How does a small protein hold on to a site that combines an exposed strand edge, a cluster of aromatic rings and a loop rich in charges? The strand offers backbone hydrogen bonds, the rings offer nonpolar surface, and the charges are costly to take out of water. The target posing this problem is a DUF2442 domain-containing protein from Dyadobacter.

Target sequence: MKISKVWFDETNIYLVLDSGHTIGNPLGWFKRLENASEAQRLRFEIGPLGDSIHWEELDEDLSLESFFDFKRELNYAKI

The starting minibinder, 85 residues long: SKKKKLIEKLQKRLEEARKNPEAFKKAAEEARKEGLENGLVVFQQLIQLKDGTYVPPFFVAFGEDAEEIMKEQKELYLKIIEEDQ

Modelled complex:
Amino acid sequence: MKISKVWFDETNIYLVLDSGHTIGNPLGWFKRLENASEAQRLRFEIGPLGDSIHWEELDEDLSLESFFDFKRELNYAKI
Amino acid sequence: SKKKKLIEKLQKRLEEARKNPEAFKKAAEEARKEGLENGLVVFQQLIQLKDGTYVPPFFVAFGEDAEEIMKEQKELYLKIIEEDQ
């Protein structure tokens, strides 16, 4: 499986795979992305094997395999 | 139990919406909010298959063995994607 596209809406980051599948995760799982500007989120590089994403400016790295990991709801305890 | 009945209700709504992407995303967010109000964690990961339908998300009650369930769900989603190829 290789990443063919990365895109965002107000709530999620989406990875489109070369198989045609899409995986969307909440931005709230990735604090450095959530706190970044839209322009900063778009400044990424796909790794040479197509299975990782790197935001050098934000010091954030995601692997495709780890993107399937679930994270706990970070804000269920409420402000 | 009341939580089990709530889980069944929310899953049924999501299954009914899974063929319409906009309806499914809205129903998933509503299920997440209703679940949190009632002590449920709703996994918000969205998996869209090649035909445009969504895999329904899973729910875990607070205090359950959530880490083991999360591992099982990751393995299940990866298998579903492999079988859909």
């Amino acid at each position: 499986m290789k990443i063919s596209k990365v895109w965002f809406d107000e709530t999620n980051i989406y990875l489109v795979l070369d198989s045609g599948h899409t995986i969307g995760n909440p931005l709230g799982w990735f604090k450095r992305l959530e706190n970044a500007s839209e322009a900063q989120r778009l400044r990424f590089e796909i790794g040479p094997l197509g299975d990782s994403i790197h935001w050098e400016e934000l010091d954030e790295d995601l692997s495709l395999e780890s993107f399937f990991d679930f994270k706990r709801e970070l804000n269920y305890a409420k402000i | 139990s009341k939580k089990k009945k709530l889980i069944e209700k929310l899953q049924k709504r999501l299954e009914e919406a899974r063929k319409n992407p906009e309806a499914f995303k809205k129903a998933a967010e509503e299920a997440r909010k209703e679940g949190l109000e009632n002590g449920l964690v709703v996994f918000q990961q969205l998996i869209q298959l090649k035909d445009g339908t969504y895999v329904p998300p899973f729910f875990v009650a607070f205090g359950e063995d959530a880490e083991e369930i999360m591992k099982e769900q990751k393995e299940l989603y990866l298998k579903i994607i492999e079988e859909d190829q």

All structures and binding outcomes here are computed, not measured. At the start, the binder's second strand pairs with target Thr22 and Gly24, while its third helix lies across target His21, Phe68 and Phe70. Mutations always refer to the binder, and each design is built from and compared with the running best.

Q: What does Asp84Gly do at the end of the third helix?

A: It is predicted to be strongly damaging. Asp84 hydrogen-bonds to target His21 and rests against it, whereas the glycine design has no reliable placement. Losing that side chain, and perhaps fraying the helix, may explain this.

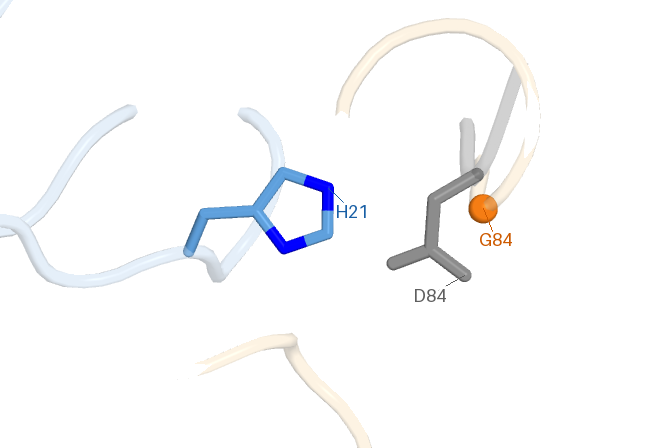
Asp84Gly beside target His21, with the old side chain gray, the new one orange and the target residue blue. In every panel, a dashed line is a polar contact in that particular model; the text counts only contacts that most of the models share.

Q: How does Arg32Phe + Leu49Thr + Lys74Tyr fare?

A: This design is predicted to be highly deleterious. Lys74, in the third helix, meets target Phe68 and forms a salt bridge with target Asp69, which tyrosine cannot replace. Arg32 and Leu49 only graze the target. The new pose is uncertain, and no single mutation can be blamed.

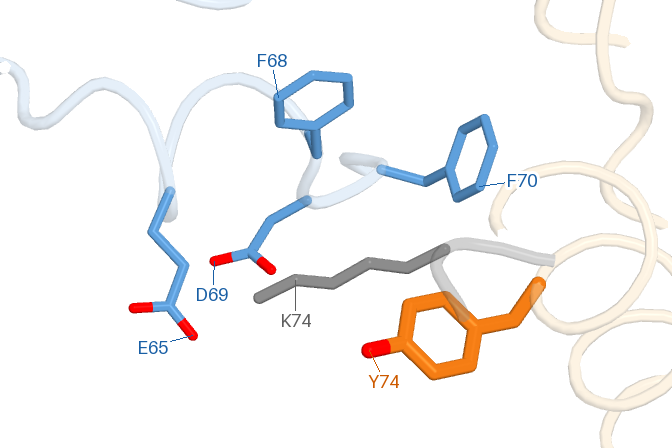
Lys74Tyr, laid onto the earlier pose, near target Glu65, Phe68, Asp69 and Phe70.

Q: What if Gln73Glu changes charge in the third helix while keeping shape?

A: The mutation is predicted to be damaging. Gln73 lies against target Phe70, and with glutamate no dependable pose emerges. A carboxylate may be harder to shield from water beside this ring than a neutral amide.

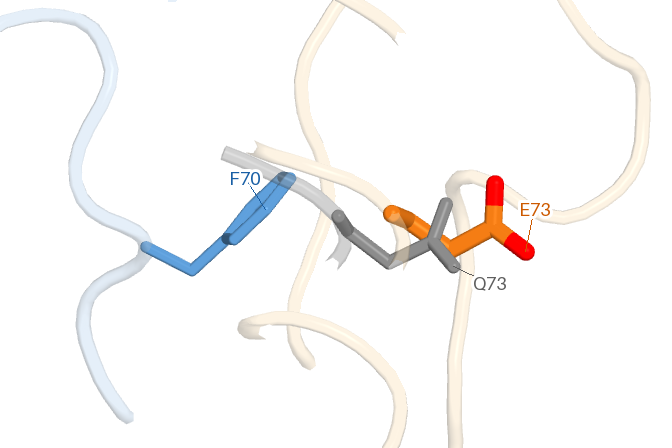
Gln73Glu next to target Phe70.

Q: What follows from Gln44Pro, in the loop before the second strand?

A: It is predicted to be strongly beneficial and becomes the running best. Glutamine contacts target Pro26, while proline also reaches target Trp29 and Phe70. Its ring plausibly suits these aromatic faces and may also steady the loop.

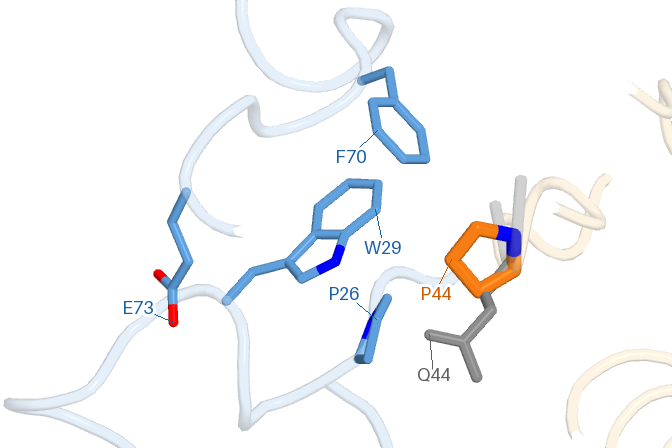
Gln44Pro among target Pro26, Trp29, Phe70 and Glu73.

Q: How does Pro44Ser compare?

A: Serine is predicted to be very damaging. It keeps target Pro26 but gives up Trp29 and Phe70, and gains elsewhere, such as binder Val41 on target Arg72, evidently do not compensate. In this loop sequence, proline's aromatic contacts seem to matter.

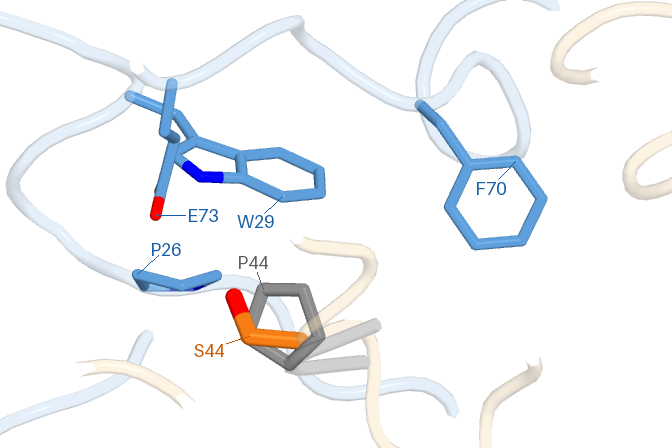
Pro44Ser with target Pro26, Trp29, Phe70 and Glu73.

Q: What happens when Leu46His + Ile47Lys + Gln48Asn rewrites the second strand?

A: The result is predicted to be severely deleterious. Leu46 and Gln48 pair through their backbones with target Gly24 and Thr22, and Ile47 touches target Ile23. The new design cannot be placed with confidence. Even backbone bonds depend on side chains, and these replacements may favor a strand less.

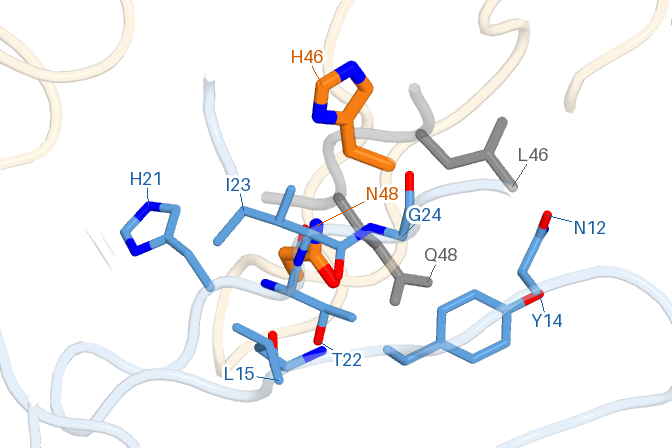
Leu46His + Gln48Asn, laid onto the earlier pose, near target Tyr14, Thr22, Ile23 and Gly24.

Q: Back in the loop, what does Pro44Ala do?

A: Alanine is predicted to be strongly damaging. Proline's fit against target Pro26, Trp29 and Phe70 gives way to an uncertain pose, suggesting that being small and nonpolar is not enough here.

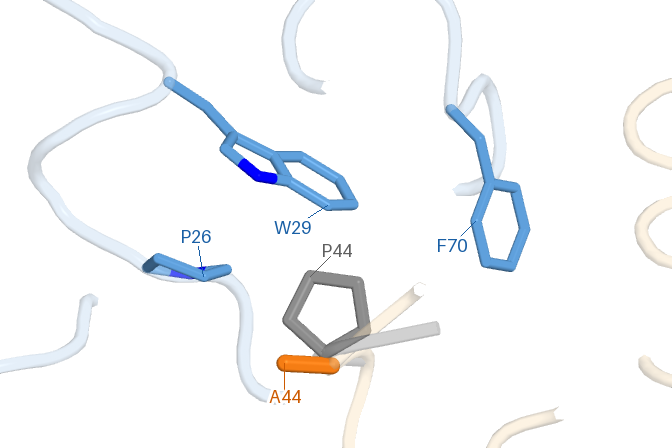
Pro44Ala near target Pro26, Trp29 and Phe70.

Q: What comes of Lys50Ser + Gln73Tyr + Ile81Ser?

A: The combination is predicted to be highly deleterious. Lys50 spans target Ser19, Gly20 and His21, but serine keeps only Gly20. Ile81 covers target His21 and Phe68, whereas Ser81 merely brushes His21. Tyr73 firms up a contact with target Phe68, yet the pose shifts and binder Leu78 loses that ring. The shorter side chains may surrender too much packing.

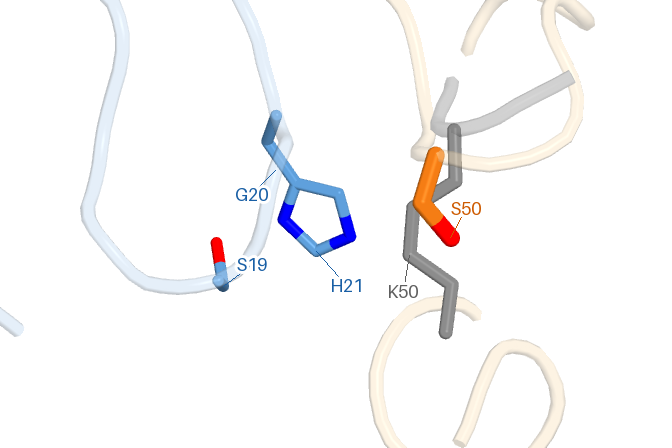
Lys50Ser beside target Ser19, Gly20 and His21.

Q: What is the effect of Val41Ile in the first strand?

A: It is predicted to be neutral and is not carried forward. Both branched, nonpolar side chains rest on target Tyr76, so the extra carbon appears to add little.

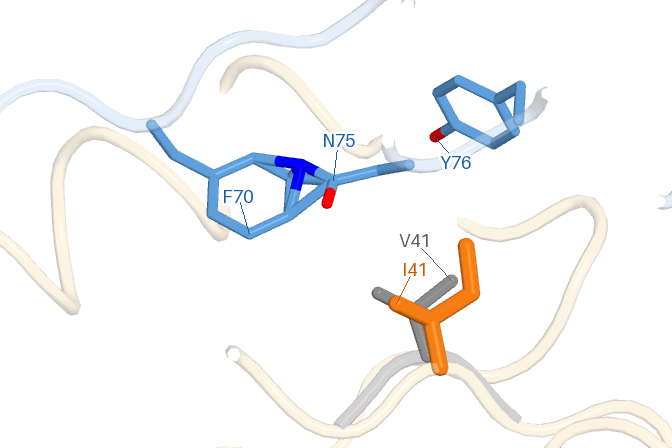
Val41Ile with target Phe70, Asn75 and Tyr76.

Q: What if Gly63Ile adds a side chain to a loop?

A: The addition is predicted to be very damaging. Glycine has no lasting target contact, and isoleucine only grazes target Leu74. Other contacts rearrange, with binder Met70 trading target Arg72 for Leu74. The contacts do not clearly explain the result, though the loop may need glycine's backbone freedom.

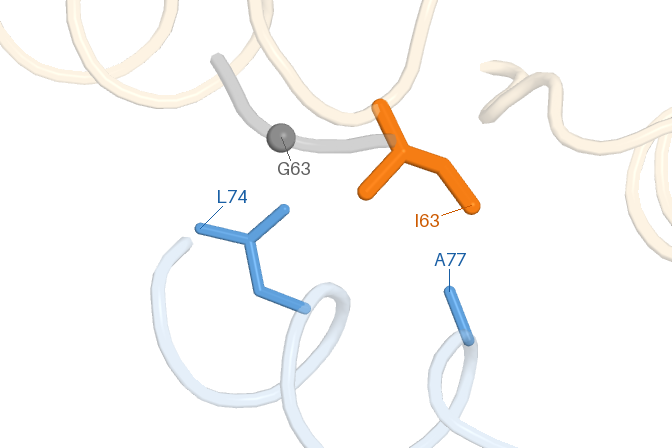
Gly63Ile near target Leu74 and Ala77, with the old binder laid onto the new pose.

Q: How does Pro44Ala + Gln45Met + Gln73Leu turn out?

A: It is predicted to be strongly deleterious. Gln45 hydrogen-bonds to target Asn25 and the backbone of Phe67 and Phe68. In a shifted pose, methionine instead nestles among target Ile23, Phe67, Phe68 and Phe70, and binder Leu73 meets Phe70 too. Ala44 holds no steady contact, so the new packing may not repay what the loop loses.

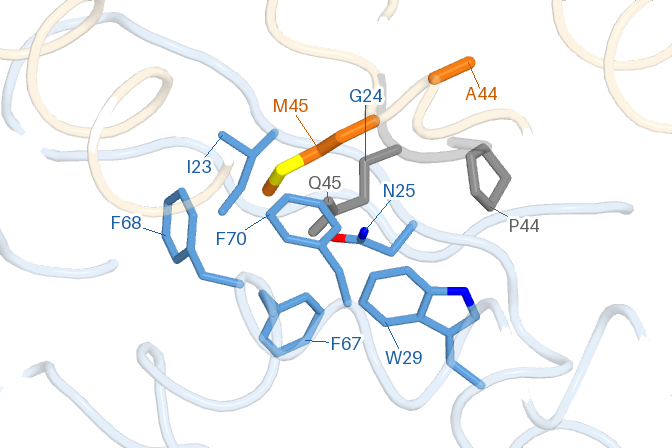
Pro44Ala + Gln45Met near target Ile23, Asn25, Trp29, Phe67, Phe68 and Phe70.

Q: What about Lys25Arg + Phe62Leu + Asp84Asn?

A: Together they are predicted to be severely damaging. Binder Lys25 forms a salt bridge with target Asp9, while arginine only skims target Tyr14. Leu62 loses the contact phenylalanine makes with target Ile79, and Asn84 is left with a backbone hydrogen bond to target His21. The pose shifts, suggesting that even similar side chains can upset the geometry.

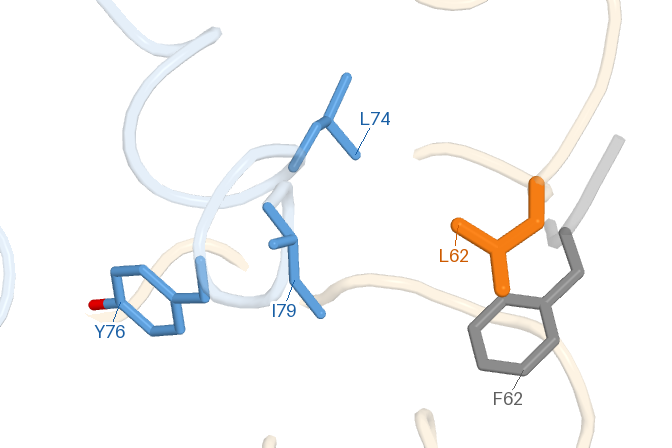
Phe62Leu beside target Leu74, Tyr76 and Ile79.

Q: What happens when Tyr77Phe removes a hydroxyl from the third helix?

A: This is predicted to be highly deleterious. Phenylalanine sits more firmly on target Phe68 than tyrosine does, and binder Lys25 gains a hydrogen bond to target Tyr14, while binder Ile47 loses target Ile23. These changes leave so large an effect unexplained.

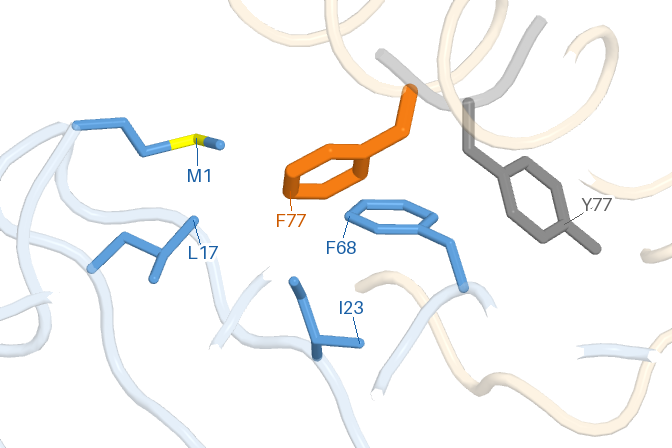
Tyr77Phe among target Met1, Leu17, Ile23 and Phe68.

Q: What does Pro44Ser + Gln45Met + Leu46Phe do where loop meets strand?

A: The design is predicted to be strongly advantageous and becomes the running best. Ser44 keeps only target Pro26, but Met45 exchanges glutamine's hydrogen bonds for packing against target Trp29, Phe68 and Phe70. Phe46 retains the backbone bond to target Gly24 and adds contacts with target Asn12 and Tyr14. As the pose shifts, binder Arg32 gains a salt bridge to target Glu73, and binder Lys74 loses its bridge to target Asp69.

Methionine may take over proline's aromatic contacts while phenylalanine widens the interface. Since Pro44Ser alone and Gln45Met in other company fare poorly, the credit belongs to the combination.

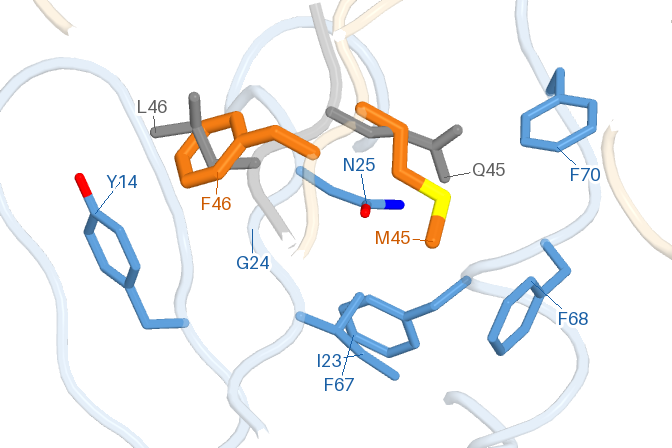
Gln45Met + Leu46Phe near target Tyr14, Gly24, Asn25, Phe68 and Phe70.

Q: How does Phe43Met + Gln48Lys + Lys50Pro fare on this background?

A: It is predicted to be very damaging. Phe43 lies along target Phe70, Lys71 and Arg72, binder Gln48 pairs with target Thr22, and Lys50 touches target Gly20 and His21. Afterwards no pose is trustworthy, perhaps because the ring is lost or proline distorts the strand's exit.

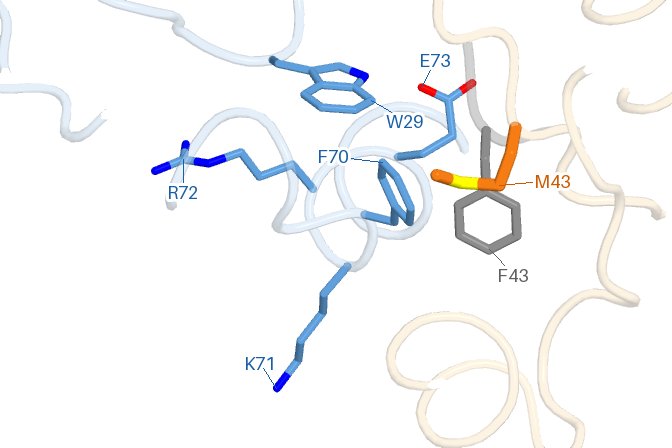
Phe43Met beside target Trp29, Phe70, Lys71, Arg72 and Glu73.

Q: What results from Leu36Lys + Phe43Pro + Ser44Ala?

A: This set is predicted to be strongly deleterious. Position 36 moves from target Glu73 and Leu74 to Ile79, and binder Glu37 loses its salt bridge with target Lys78. Ala44 keeps target Pro26 and adds a backbone hydrogen bond to Glu73, but binder Pro43 hardly reaches the target. Proline removes the aromatic packing and probably disturbs the first strand.

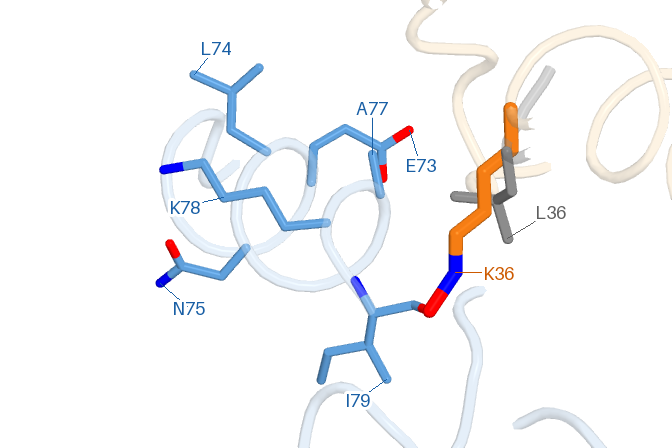
Leu36Lys near target Glu73, Leu74, Lys78 and Ile79.

Q: What does Glu37Trp + Val42Glu + Lys50Tyr bring?

A: The outcome is predicted to be severely damaging. Tryptophan cannot reproduce the salt bridge from Glu37 to target Lys78. Val42 pairs with the backbone of target Glu73, where a second glutamate may be repelled, and tyrosine replaces a lysine resting on target Gly20 and His21. With no reliable pose, these causes remain guesses.

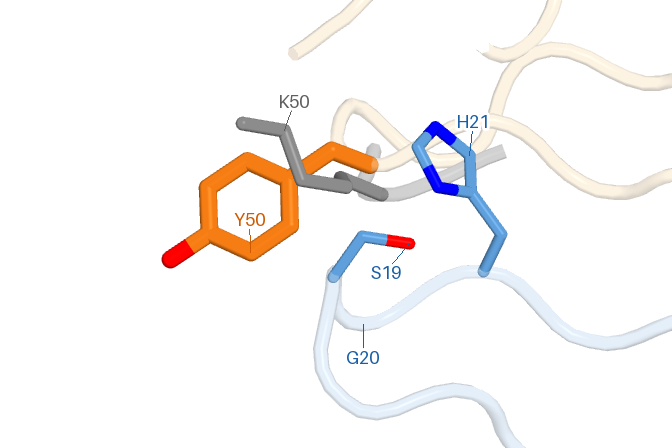
Lys50Tyr beside target Ser19, Gly20 and His21.

The best design overall differs from the start by Gln44Ser + Gln45Met + Leu46Phe, a change predicted to be strongly beneficial, and its interface is modelled with confidence.

Final sequence: SKKKKLIEKLQKRLEEARKNPEAFKKAAEEARKEGLENGLVVFSMFIQLKDGTYVPPFFVAFGEDAEEIMKEQKELYLKIIEEDQ

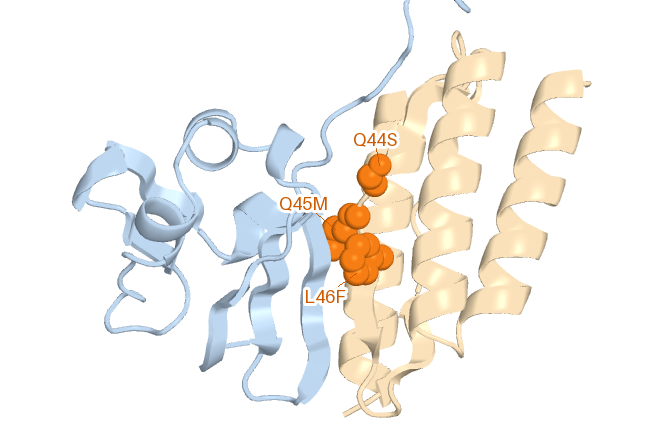
The final complex, with the target pale blue, the binder pale orange and the side chains that differ from the start as orange spheres.

The predictions favor a binder that pairs backbones with this target and covers its aromatic patch. Binder positions 42, 46 and 48 bond to target Glu73, Gly24 and Thr22, and appear to want side chains suited to strands. Target Trp29 and Phe70 favor nonpolar cover, either from binder Pro44 or from Met45 accompanied by Ser44 and an aromatic Phe46. Binder Phe43, Met70, Tyr77 and Leu78 extend the packing over target Phe68 and Phe70.

Around this core, the favored model pairs binder Arg32, Glu37, Glu67 and Lys74 with opposite charges, and sets binder Ile81 and Asp84 against target His21. The predictions argue against glutamate at binder position 73, glycine at 84, isoleucine at 63, removing the hydroxyl of Tyr77, and giving up Pro44 without other cover for the target's rings.